Designing an antibody Fv against a Novosphingobium acyl-CoA thioester hydrolase

The target is acyl-CoA thioester hydrolase from Novosphingobium: MAKPDPALLDPARYPFSCRIEPRFGDLDLNMHINNVAMAGMLEDARVRFFREAGGHKHLAGLSTMVASISIDYLGETHYPDAVTVHGAIERLGRTSQQVVQVVMQGDSPVVFARTVIVMVGLEGPAPLTDGYLENAGPWMFRA

The starting Fv, numbered sequentially along each chain: VH: QVQLVQSGAEVKKPGASVKVSCKASGYTFTDQAIHWVRQAPGQGLEWMGYIIPGNGTTKYNEKFKGKATMTSDTSASTAYMELSSLRSDDTAVYYCARDKSIVSNSLYWGQGTTVTVSS VL: DIVMTQSPSTLSASVGDRVTITCKASQSINAQLAWYQQKPGKAPKLLISDASKRESGVPSRFSGSGSGTEFTLTISSLQPDDFATYFCQQLFGQRWTFGQGTKLEIK

Here is the predicted structure of the unmutated complex.
């Protein structure tokens, strides 16, 4: 896989962030945050992001589903230091959006992730509502 | 592979109607929107709207409301676009197209259907 | 609607020339822009998605750049097969629009 564009590793381009403290049980045998625990932290941060952005208020009875996630593990993590998970909307499609996240420990980008999220109704993929699209503006990746 | 095959050319008189078909293959027809795009002779492309075949949701460009009607037949994997009350300025090539991917970053195009309206 | 303004409308050039076509969006669409080539009597052919990602099978002389409101398609060394009409398309959300097209003619 190609490495992420360097712009995607700049936390200043992300409108959302949250702090997550690793637990000892999150570690692998090398005392780094294990890859499954990191995926869980990414999910938790996406949920916090979605709620802070007010996305839940614009679903109009639809739900969301993760269609795919790619995770690039860029560097070692160190316990017990917290990580900061930054989030932004990279793309808004007809029925989907792409969310990008960079995980920082101190000044070091340690993880990058890209997630495709689909809006779904009773009969499969459904259009993003106009309200959802309008609400997303402040939360877009800062080019 | 994804294919969109449209019905053949039509010649109509003013006041008539025409129904263009777009038969899809190579993917799950119900899940992806079918868009309709018009191109008048020597002109650019105009997005007319879409239908999502699985639930029948349509969205029309305001310019074409009342002129165009989009439907689908899921059992035949076919989308339709009907133009009513034809005028000479409805002469154009009409394309169906589908999102290339779930992230909606480009289109797969049908071959186009020429509709000619002449007296 | 997001208005896409394409320039120039017509461009005359010779084989081997470097040419650039510009699209301007009336509001930010981030990188949600595609470029198409269209020859007479044919459906549009995808060249570039996501402003800069070349479609498989498209020659490397085609490149796209831009983000936000201003986008370019560049052909670094024109070939005879490249004389055609080029369109941009914004794919932000639900209501897609096209640029009016640029006809690239042999000089």
């Amino acid at each position: 896989m190609a490495k992420p564009d360097p712009a995607l590793l700049d936390p200043a381009r992300y409108p959302f962030s949250c702090r997550i403290e690793p637990r000892f049980g999150d570690l692998d045998l090398n005392m780094h945050i294990n890859n499954v625990a990191m995926a869980g932290m990414l999910e938790d941060a996406r949920v916090r992001f979605f709620r802070e952005a007010g996305g839940h208020k614009h679903l109009a009875g639809l739900s969301t589903m993760v269609a795919s996630i790619s995770i690039d593990y860029l560097g070692e993590t160190h316990y017990p230091d917290a990580v900061t998970v930054h989030g932004a909307i990279e793309r808004l499609g007809r029925t989907s959006q792409q969310v990008v996240q960079v995980v920082m420990q101190g000044d070091s980008p340690v993880v990058f992730a890209r997630t495709v999220i689909v809006m779904v109704g009773l009969e499969g993929p459904a259009p993003l509502t106009d309200g959802y699209l309008e609400n997303a503006g402040p939360w877009m990746f800062r080019a | 592979q994804v294919q969109l095959v449209q019905s053949g050319a039509e010649v109509k008189k003013p006041g008539a109607s025409v129904k263009v078909s777009c038969k899809a293959s190579g993917y799950t027809f119900t899940d992806q929107a079918i868009h309709w795009v018009r191109q008048a002779p020597g002109q650019g492309l105009e997005w007319m709207g879409y239908i999502i075949p699985g639930n029948g949701t349509t969205k029309y460009n305001e310019k074409f409301k009342g002129k165009a009607t989009m439907t689908s037949d899921t059992s035949a994997s076919t989308a339709y676009m009907e133009l009513s009350s034809l005028r000479s300025d409805d002469t154009a090539v009409y394309y169906c197209a589908r999102d290339k991917s779930i992230v909606s970053n480009s289109l797969y195009w049908g071959q186009g259907t020429t509709v000619t309206v002449s007296s | 609607d997001i208005v896409m303004t394409q320039s120039p409308s017509t461009l005359s050039a010779s084989v081997g020339d470097r040419v650039t076509i510009t699209c301007k969006a009336s509001q930010s669409i981030n990188a949600q822009l595609a470029w198409y080539q269209q020859k007479p009597g044919k459906a549009p052919k995808l060249l570039i998605s996501d402003a800069s990602k070349r479609e498989s099978g498209v020659p490397s002389r085609f490149s796209g750049s831009g983000s936000g409101t201003e986008f370019t398609l560049t052909i670094s060394s024109l070939q005879p097969d490249d004389f055609a009409t080029y369109f941009c398309q914004q794919l932000f959300g639900q209501r897609w629009t096209f640029g009016q097209g640029t006809k690239l003619e042999i000089k």

All structures and outcomes here are a model's predictions, plausible but not checked by experiment.

What happens with heavy-chain Ile52Ser, Gly54Ala and Asn55Ser in CDR-H2?

Prediction: The modelled interface deteriorates sharply. In the starting baseline, Ile52 rests against target Pro127 and Asn55 against target Glu123, but the variant cannot be placed reliably. Small serines may cover this loop poorly, although no single swap can be blamed.

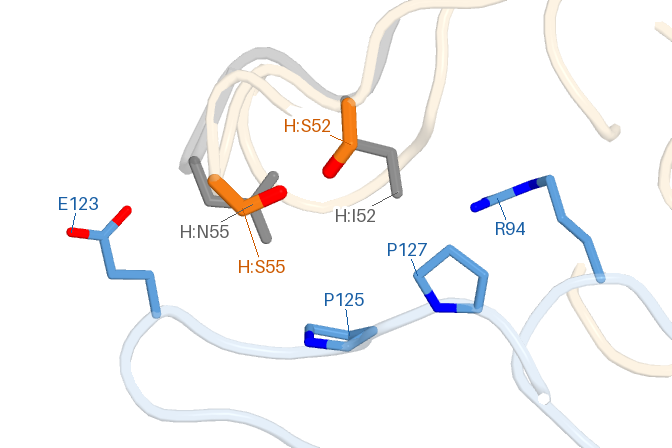
Heavy-chain Ile52Ser and Asn55Ser overlaid on the baseline pose near target Glu123 and Pro127, with old side chains gray, new ones orange and target residues blue. Each close-up shows one of several predicted models, with close polar atoms joined by dashes; the discussion ignores those that don't recur across predictions.

How do heavy-chain Asp99Phe, Ile102Met and Ser104Gly fare in CDR-H3?

Prediction: This variant is far less likely to bind, by the model, and has no dependable pose. Phenylalanine cannot reproduce Asp99's salt bridge to target Arg94. The other swaps might disturb the backbone hydrogen bonds from Ile102 and Ser104 to target Ser96 and Arg91.

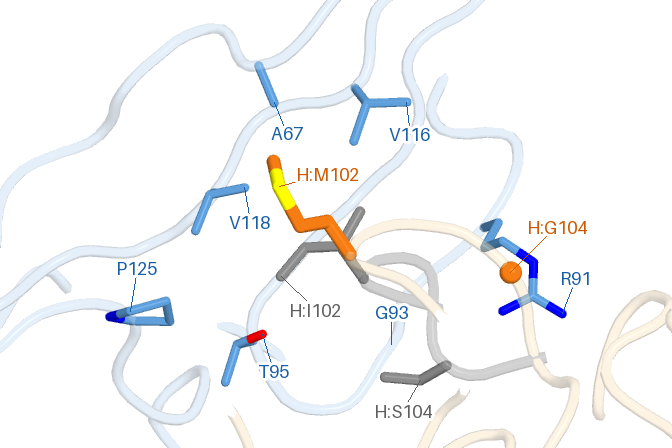
Heavy-chain Ile102Met and Ser104Gly overlaid on the baseline pose near target Arg91, Val116 and Val118.

What does heavy-chain Ser101Gly do in CDR-H3?

Prediction: Predicted binding is reduced. Neither residue steadily touches the target, so glycine's flexibility may act indirectly. Heavy-chain Val103 gains packing against target Arg91, while light-chain Gly93 loses its backbone hydrogen bond with target Leu92.

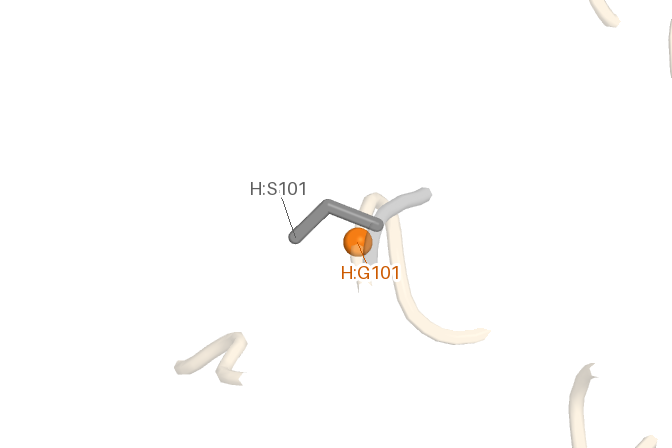
Heavy-chain Ser101Gly, with no target residue close enough to show.

What about heavy-chain Gly54Tyr in CDR-H2?

Prediction: The swap is predicted to be harmful. Tyrosine reaches target Glu123, Gly124 and Pro125, where glycine has no lasting contact, but heavy-chain Ser104 loses its backbone hydrogen bond to target Arg91. That loss may outweigh the added packing.

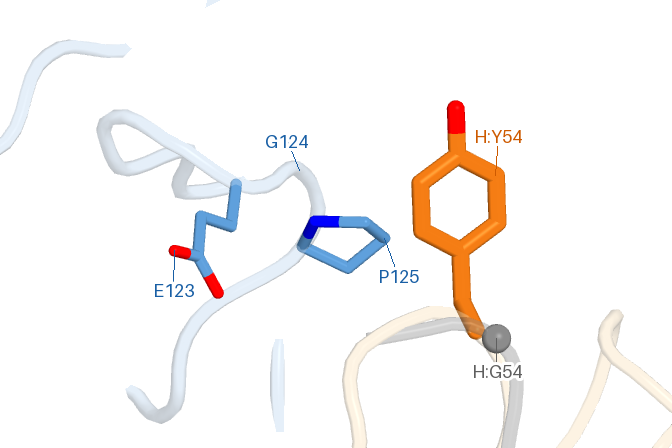
Heavy-chain Gly54Tyr near target Glu123, Gly124 and Pro125, with the old binder overlaid on the new pose.

What follows from heavy-chain Ile52Asp, Asp99Glu and Ser101Gly, with light-chain Gln94Asn in CDR-L3?

Prediction: The modelled interface improves, making this the baseline. Heavy-chain position 52 trades packing on target Pro127 for a salt bridge to target Arg94, while Glu99 lacks the bridge that Asp99 makes. Heavy-chain Tyr50 also leaves the proline, and Gly101 has no steady contact. Light-chain Asn94, like glutamine, touches target Arg94 and hydrogen-bonds to the backbone of target Leu128. The relocated charge pairing may help, but its effect is not isolated.

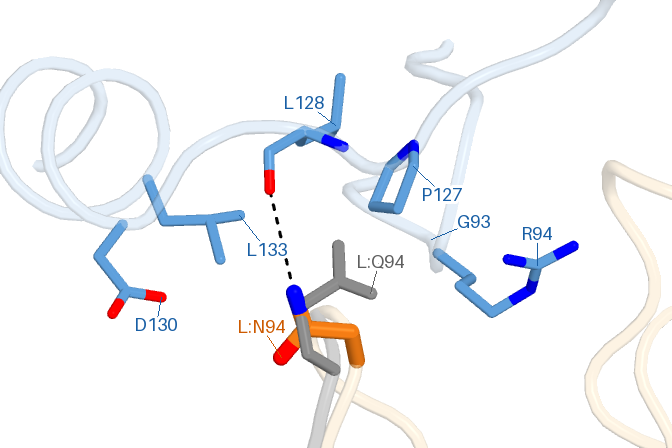
Light-chain Gln94Asn beside target Arg94, Leu128 and Leu133.

How does heavy-chain Thr57Asn in CDR-H2 compare?

Prediction: Predicted binding is improved, and the swap joins the baseline. Neither side chain holds a target contact. Elsewhere, light-chain Asn30 gains a hydrogen bond to the backbone of target Phe141, though the contacts do not explain how.

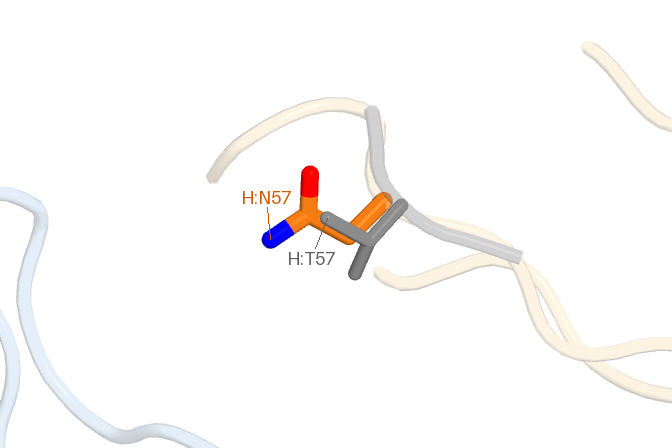
Heavy-chain Thr57Asn, with no target residue near enough to draw.

What is the effect of light-chain Trp96Thr in CDR-L3?

Prediction: The modelled interface deteriorates. Neither residue consistently meets the target. Heavy-chain Glu99 gains packing and a salt bridge with target Arg94, but heavy-chain Ile102 leaves target Val116. The bulky tryptophan may support the surrounding loops.

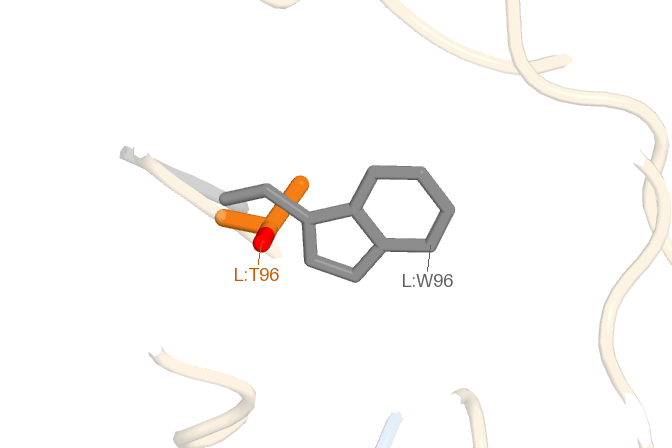
Light-chain Trp96Thr, with no target residue within drawing range.

What if light-chain Gln32Val in CDR-L1 accompanies Gly93His and Asn94Gln in CDR-L3?

Prediction: Predicted binding is greatly reduced, and the pose is uncertain. Baseline Gln32 lies against target Arg91 and Leu92 and hydrogen-bonds to the latter's backbone, which valine's side chain cannot do. Histidine might disturb Gly93's backbone bonds with target Leu92 and Arg94, while Gln94 lengthens the side chain that reaches target Leu128.

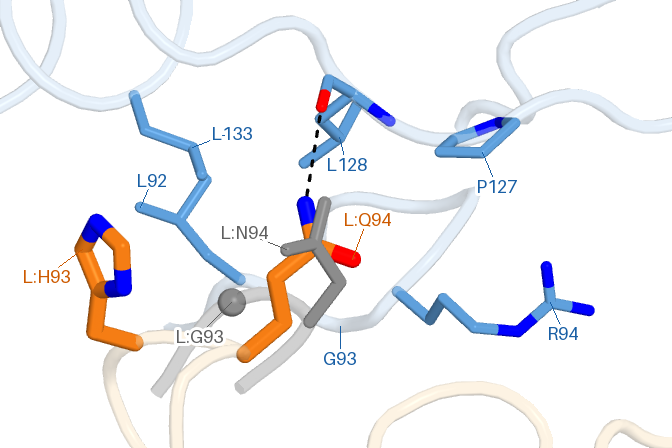
Light-chain Asn94Gln and Gly93His near target Leu92, Arg94 and Leu128.

How does heavy-chain Gly54Tyr fare alongside light-chain Asn30Tyr in CDR-L1 and Leu91Ile in CDR-L3?

Prediction: The combination is predicted to be helpful and becomes the baseline. Tyr54 adds packing against target Gly124 and Pro125. Tyr30 keeps the contact with target Met140 but drops the bond to target Phe141, and Ile91, like leucine, only grazes target Leu92.

Heavy-chain Asn55 exchanges packing for hydrogen bonds to the target backbone at Glu123 and Pro125, and heavy-chain Glu99 settles against target Arg94. Heavy-chain Ile102 loses target Val116, and light-chain Gly93 its bond to target Arg94. Since Gly54Tyr alone is predicted to harm the starting design, its value may depend on context.

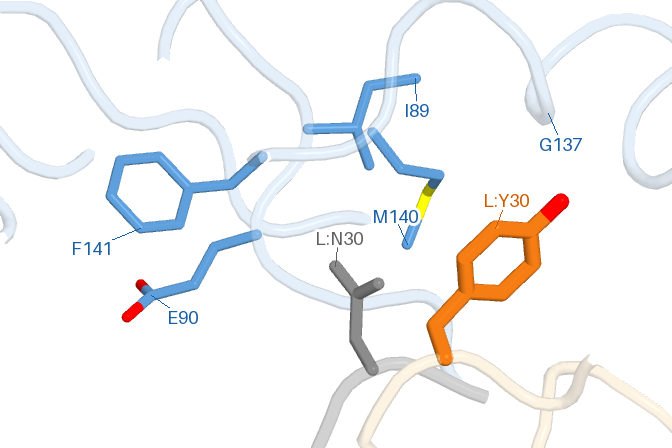
Light-chain Asn30Tyr beside target Met140 and Phe141.

What comes of heavy-chain Tyr50Thr in CDR-H2 with Glu99Asp and Val103Leu in CDR-H3?

Prediction: By the model, binding is much less likely, and no reliable arrangement emerges. Baseline Tyr50 and Glu99 both touch target Arg94, the latter with a salt bridge, and shorter replacements may not reach. Leucine may also crowd Val103's place against target Arg91 and Val116.

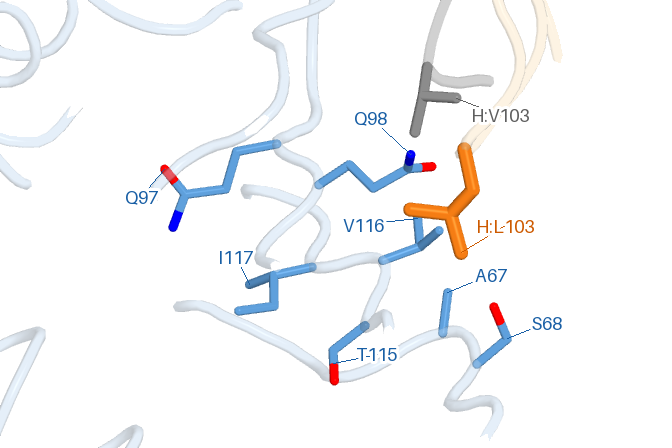
Heavy-chain Val103Leu overlaid on the baseline pose near target Gln98 and Val116.

And heavy-chain Val103Phe with light-chain Asn94Gln and Trp96Leu?

Prediction: These swaps are predicted to be very harmful. Phe103 keeps target Val116 but loses target Arg91, and Leu96 lacks the contact tryptophan now makes with target Arg94. Gln94 retains target Leu128 and Leu133, adding packing and a hydrogen bond at target Arg94. Light-chain Phe92 and Gly93 lose target Leu133 and Leu92 respectively, and heavy-chain Asn105 leaves target Gly93, suggesting a poorer fit across both CDR3 loops.

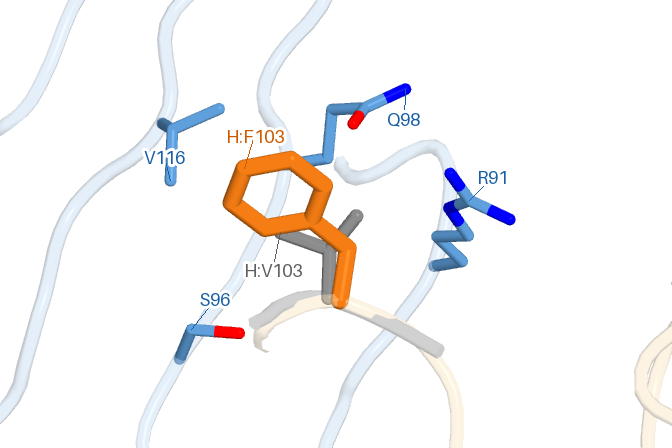
Heavy-chain Val103Phe among target Arg91, Ser96, Gln98 and Val116.

What does light-chain Gly93Tyr do alone?

Prediction: Predicted binding is essentially unchanged, and the baseline keeps glycine. The backbone bond to target Leu92 gives way to packing against target Glu134. Light-chain Tyr30 and Asn94 gain contacts with target Gly137 and Arg94 respectively, which may help compensate.

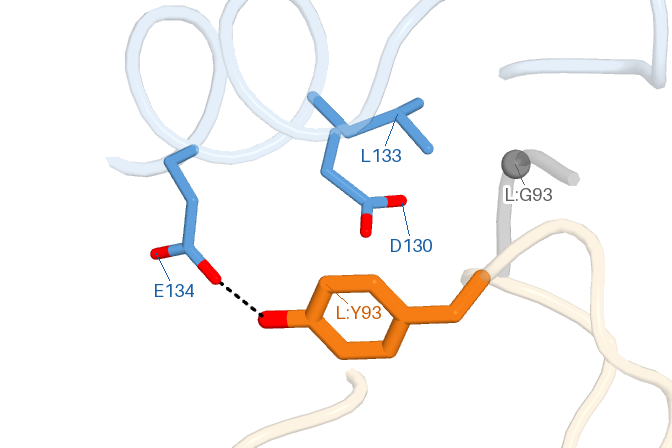
Light-chain Gly93Tyr near target Leu133 and Glu134, with the old binder overlaid on the new pose.

How about heavy-chain Tyr50Lys with light-chain Tyr30Phe and, in CDR-L3, Arg95Leu?

Prediction: The modelled interface deteriorates severely, leaving no trustworthy pose. Lysine brings positive charge where Tyr50 meets target Arg94, so repulsion is plausible. The other swaps remove a hydroxyl from the ring against target Met140 and an arginine that just brushes target Asp130.

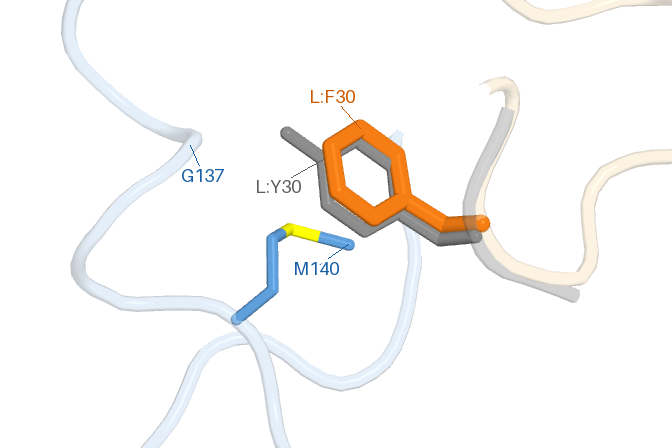
Light-chain Tyr30Phe overlaid on the baseline pose near target Gly137 and Met140.

What happens with heavy-chain Asn57Asp and Glu99Asp plus light-chain Asn94Gln?

Prediction: Predicted binding falls steeply, and the model cannot settle on a placement. Asn57 lightly touches target Glu123, which aspartate might repel. The other swaps keep their chemistry but change length, possibly straining the salt bridge to target Arg94 and the hydrogen bond to target Leu128.

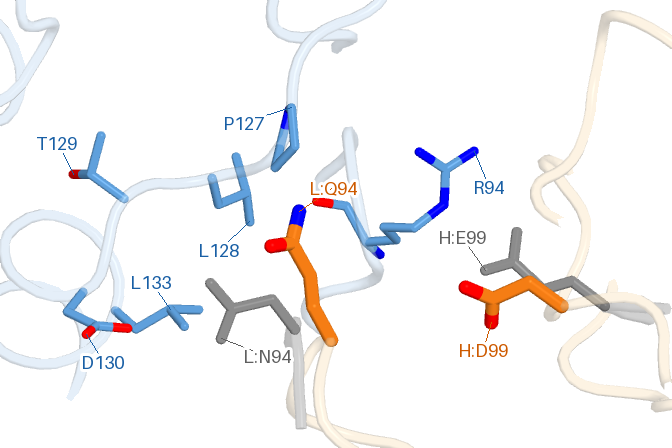
Light-chain Asn94Gln and heavy-chain Glu99Asp overlaid on the baseline pose near target Arg94 and Leu128.

The best design carries heavy-chain Ile52Asp, Gly54Tyr, Thr57Asn, Asp99Glu and Ser101Gly, with light-chain Asn30Tyr, Leu91Ile and Gln94Asn. The model places it confidently and finds it far more likely to bind than the start.

Its sequence: VH: QVQLVQSGAEVKKPGASVKVSCKASGYTFTDQAIHWVRQAPGQGLEWMGYIDPYNGNTKYNEKFKGKATMTSDTSASTAYMELSSLRSDDTAVYYCAREKGIVSNSLYWGQGTTVTVSS VL: DIVMTQSPSTLSASVGDRVTITCKASQSIYAQLAWYQQKPGKAPKLLISDASKRESGVPSRFSGSGSGTEFTLTISSLQPDDFATYFCQQIFGNRWTFGQGTKLEIK

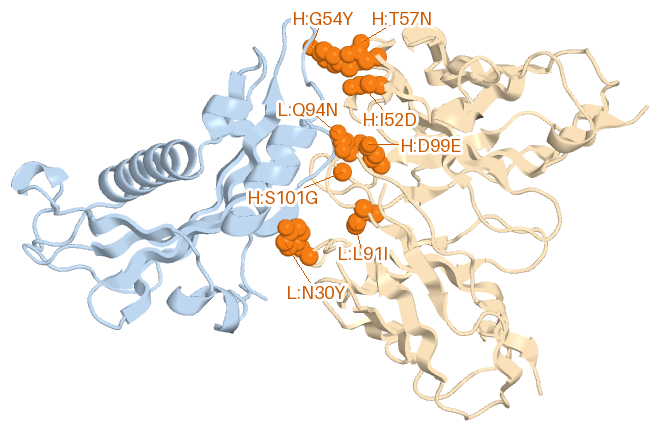
The final complex, with the target pale blue, the binder pale orange and changed side chains as orange spheres.

What does this target want from a binder?

The predictions favor surrounding target Arg94 with acids and aromatic rings: heavy-chain Asp52 and Glu99 pair with its charge, while heavy-chain Tyr50 and light-chain Trp96 lie against it. Light-chain Asp50 pairs with target Arg91.

They also favor hydrogen bonds to the target backbone from amide side chains, at heavy-chain Asn55 and Asn105 and light-chain Gln32 and Asn94. Aliphatic heavy-chain Ile102 and Val103 cover target Val118 and Val116. Rings at heavy-chain Tyr54, light-chain Tyr30 and light-chain Phe92 cover target Pro125, Met140 and Leu92 respectively, and light-chain position 93 tolerates glycine or tyrosine.

The predictions argue against shrinking light-chain Trp96. With less certainty, because these swaps come in groups, they also disfavor replacing heavy-chain Tyr50, enlarging heavy-chain Val103, removing or shortening the acid at heavy-chain Glu99, losing light-chain Gln32's amide and lengthening light-chain Asn94.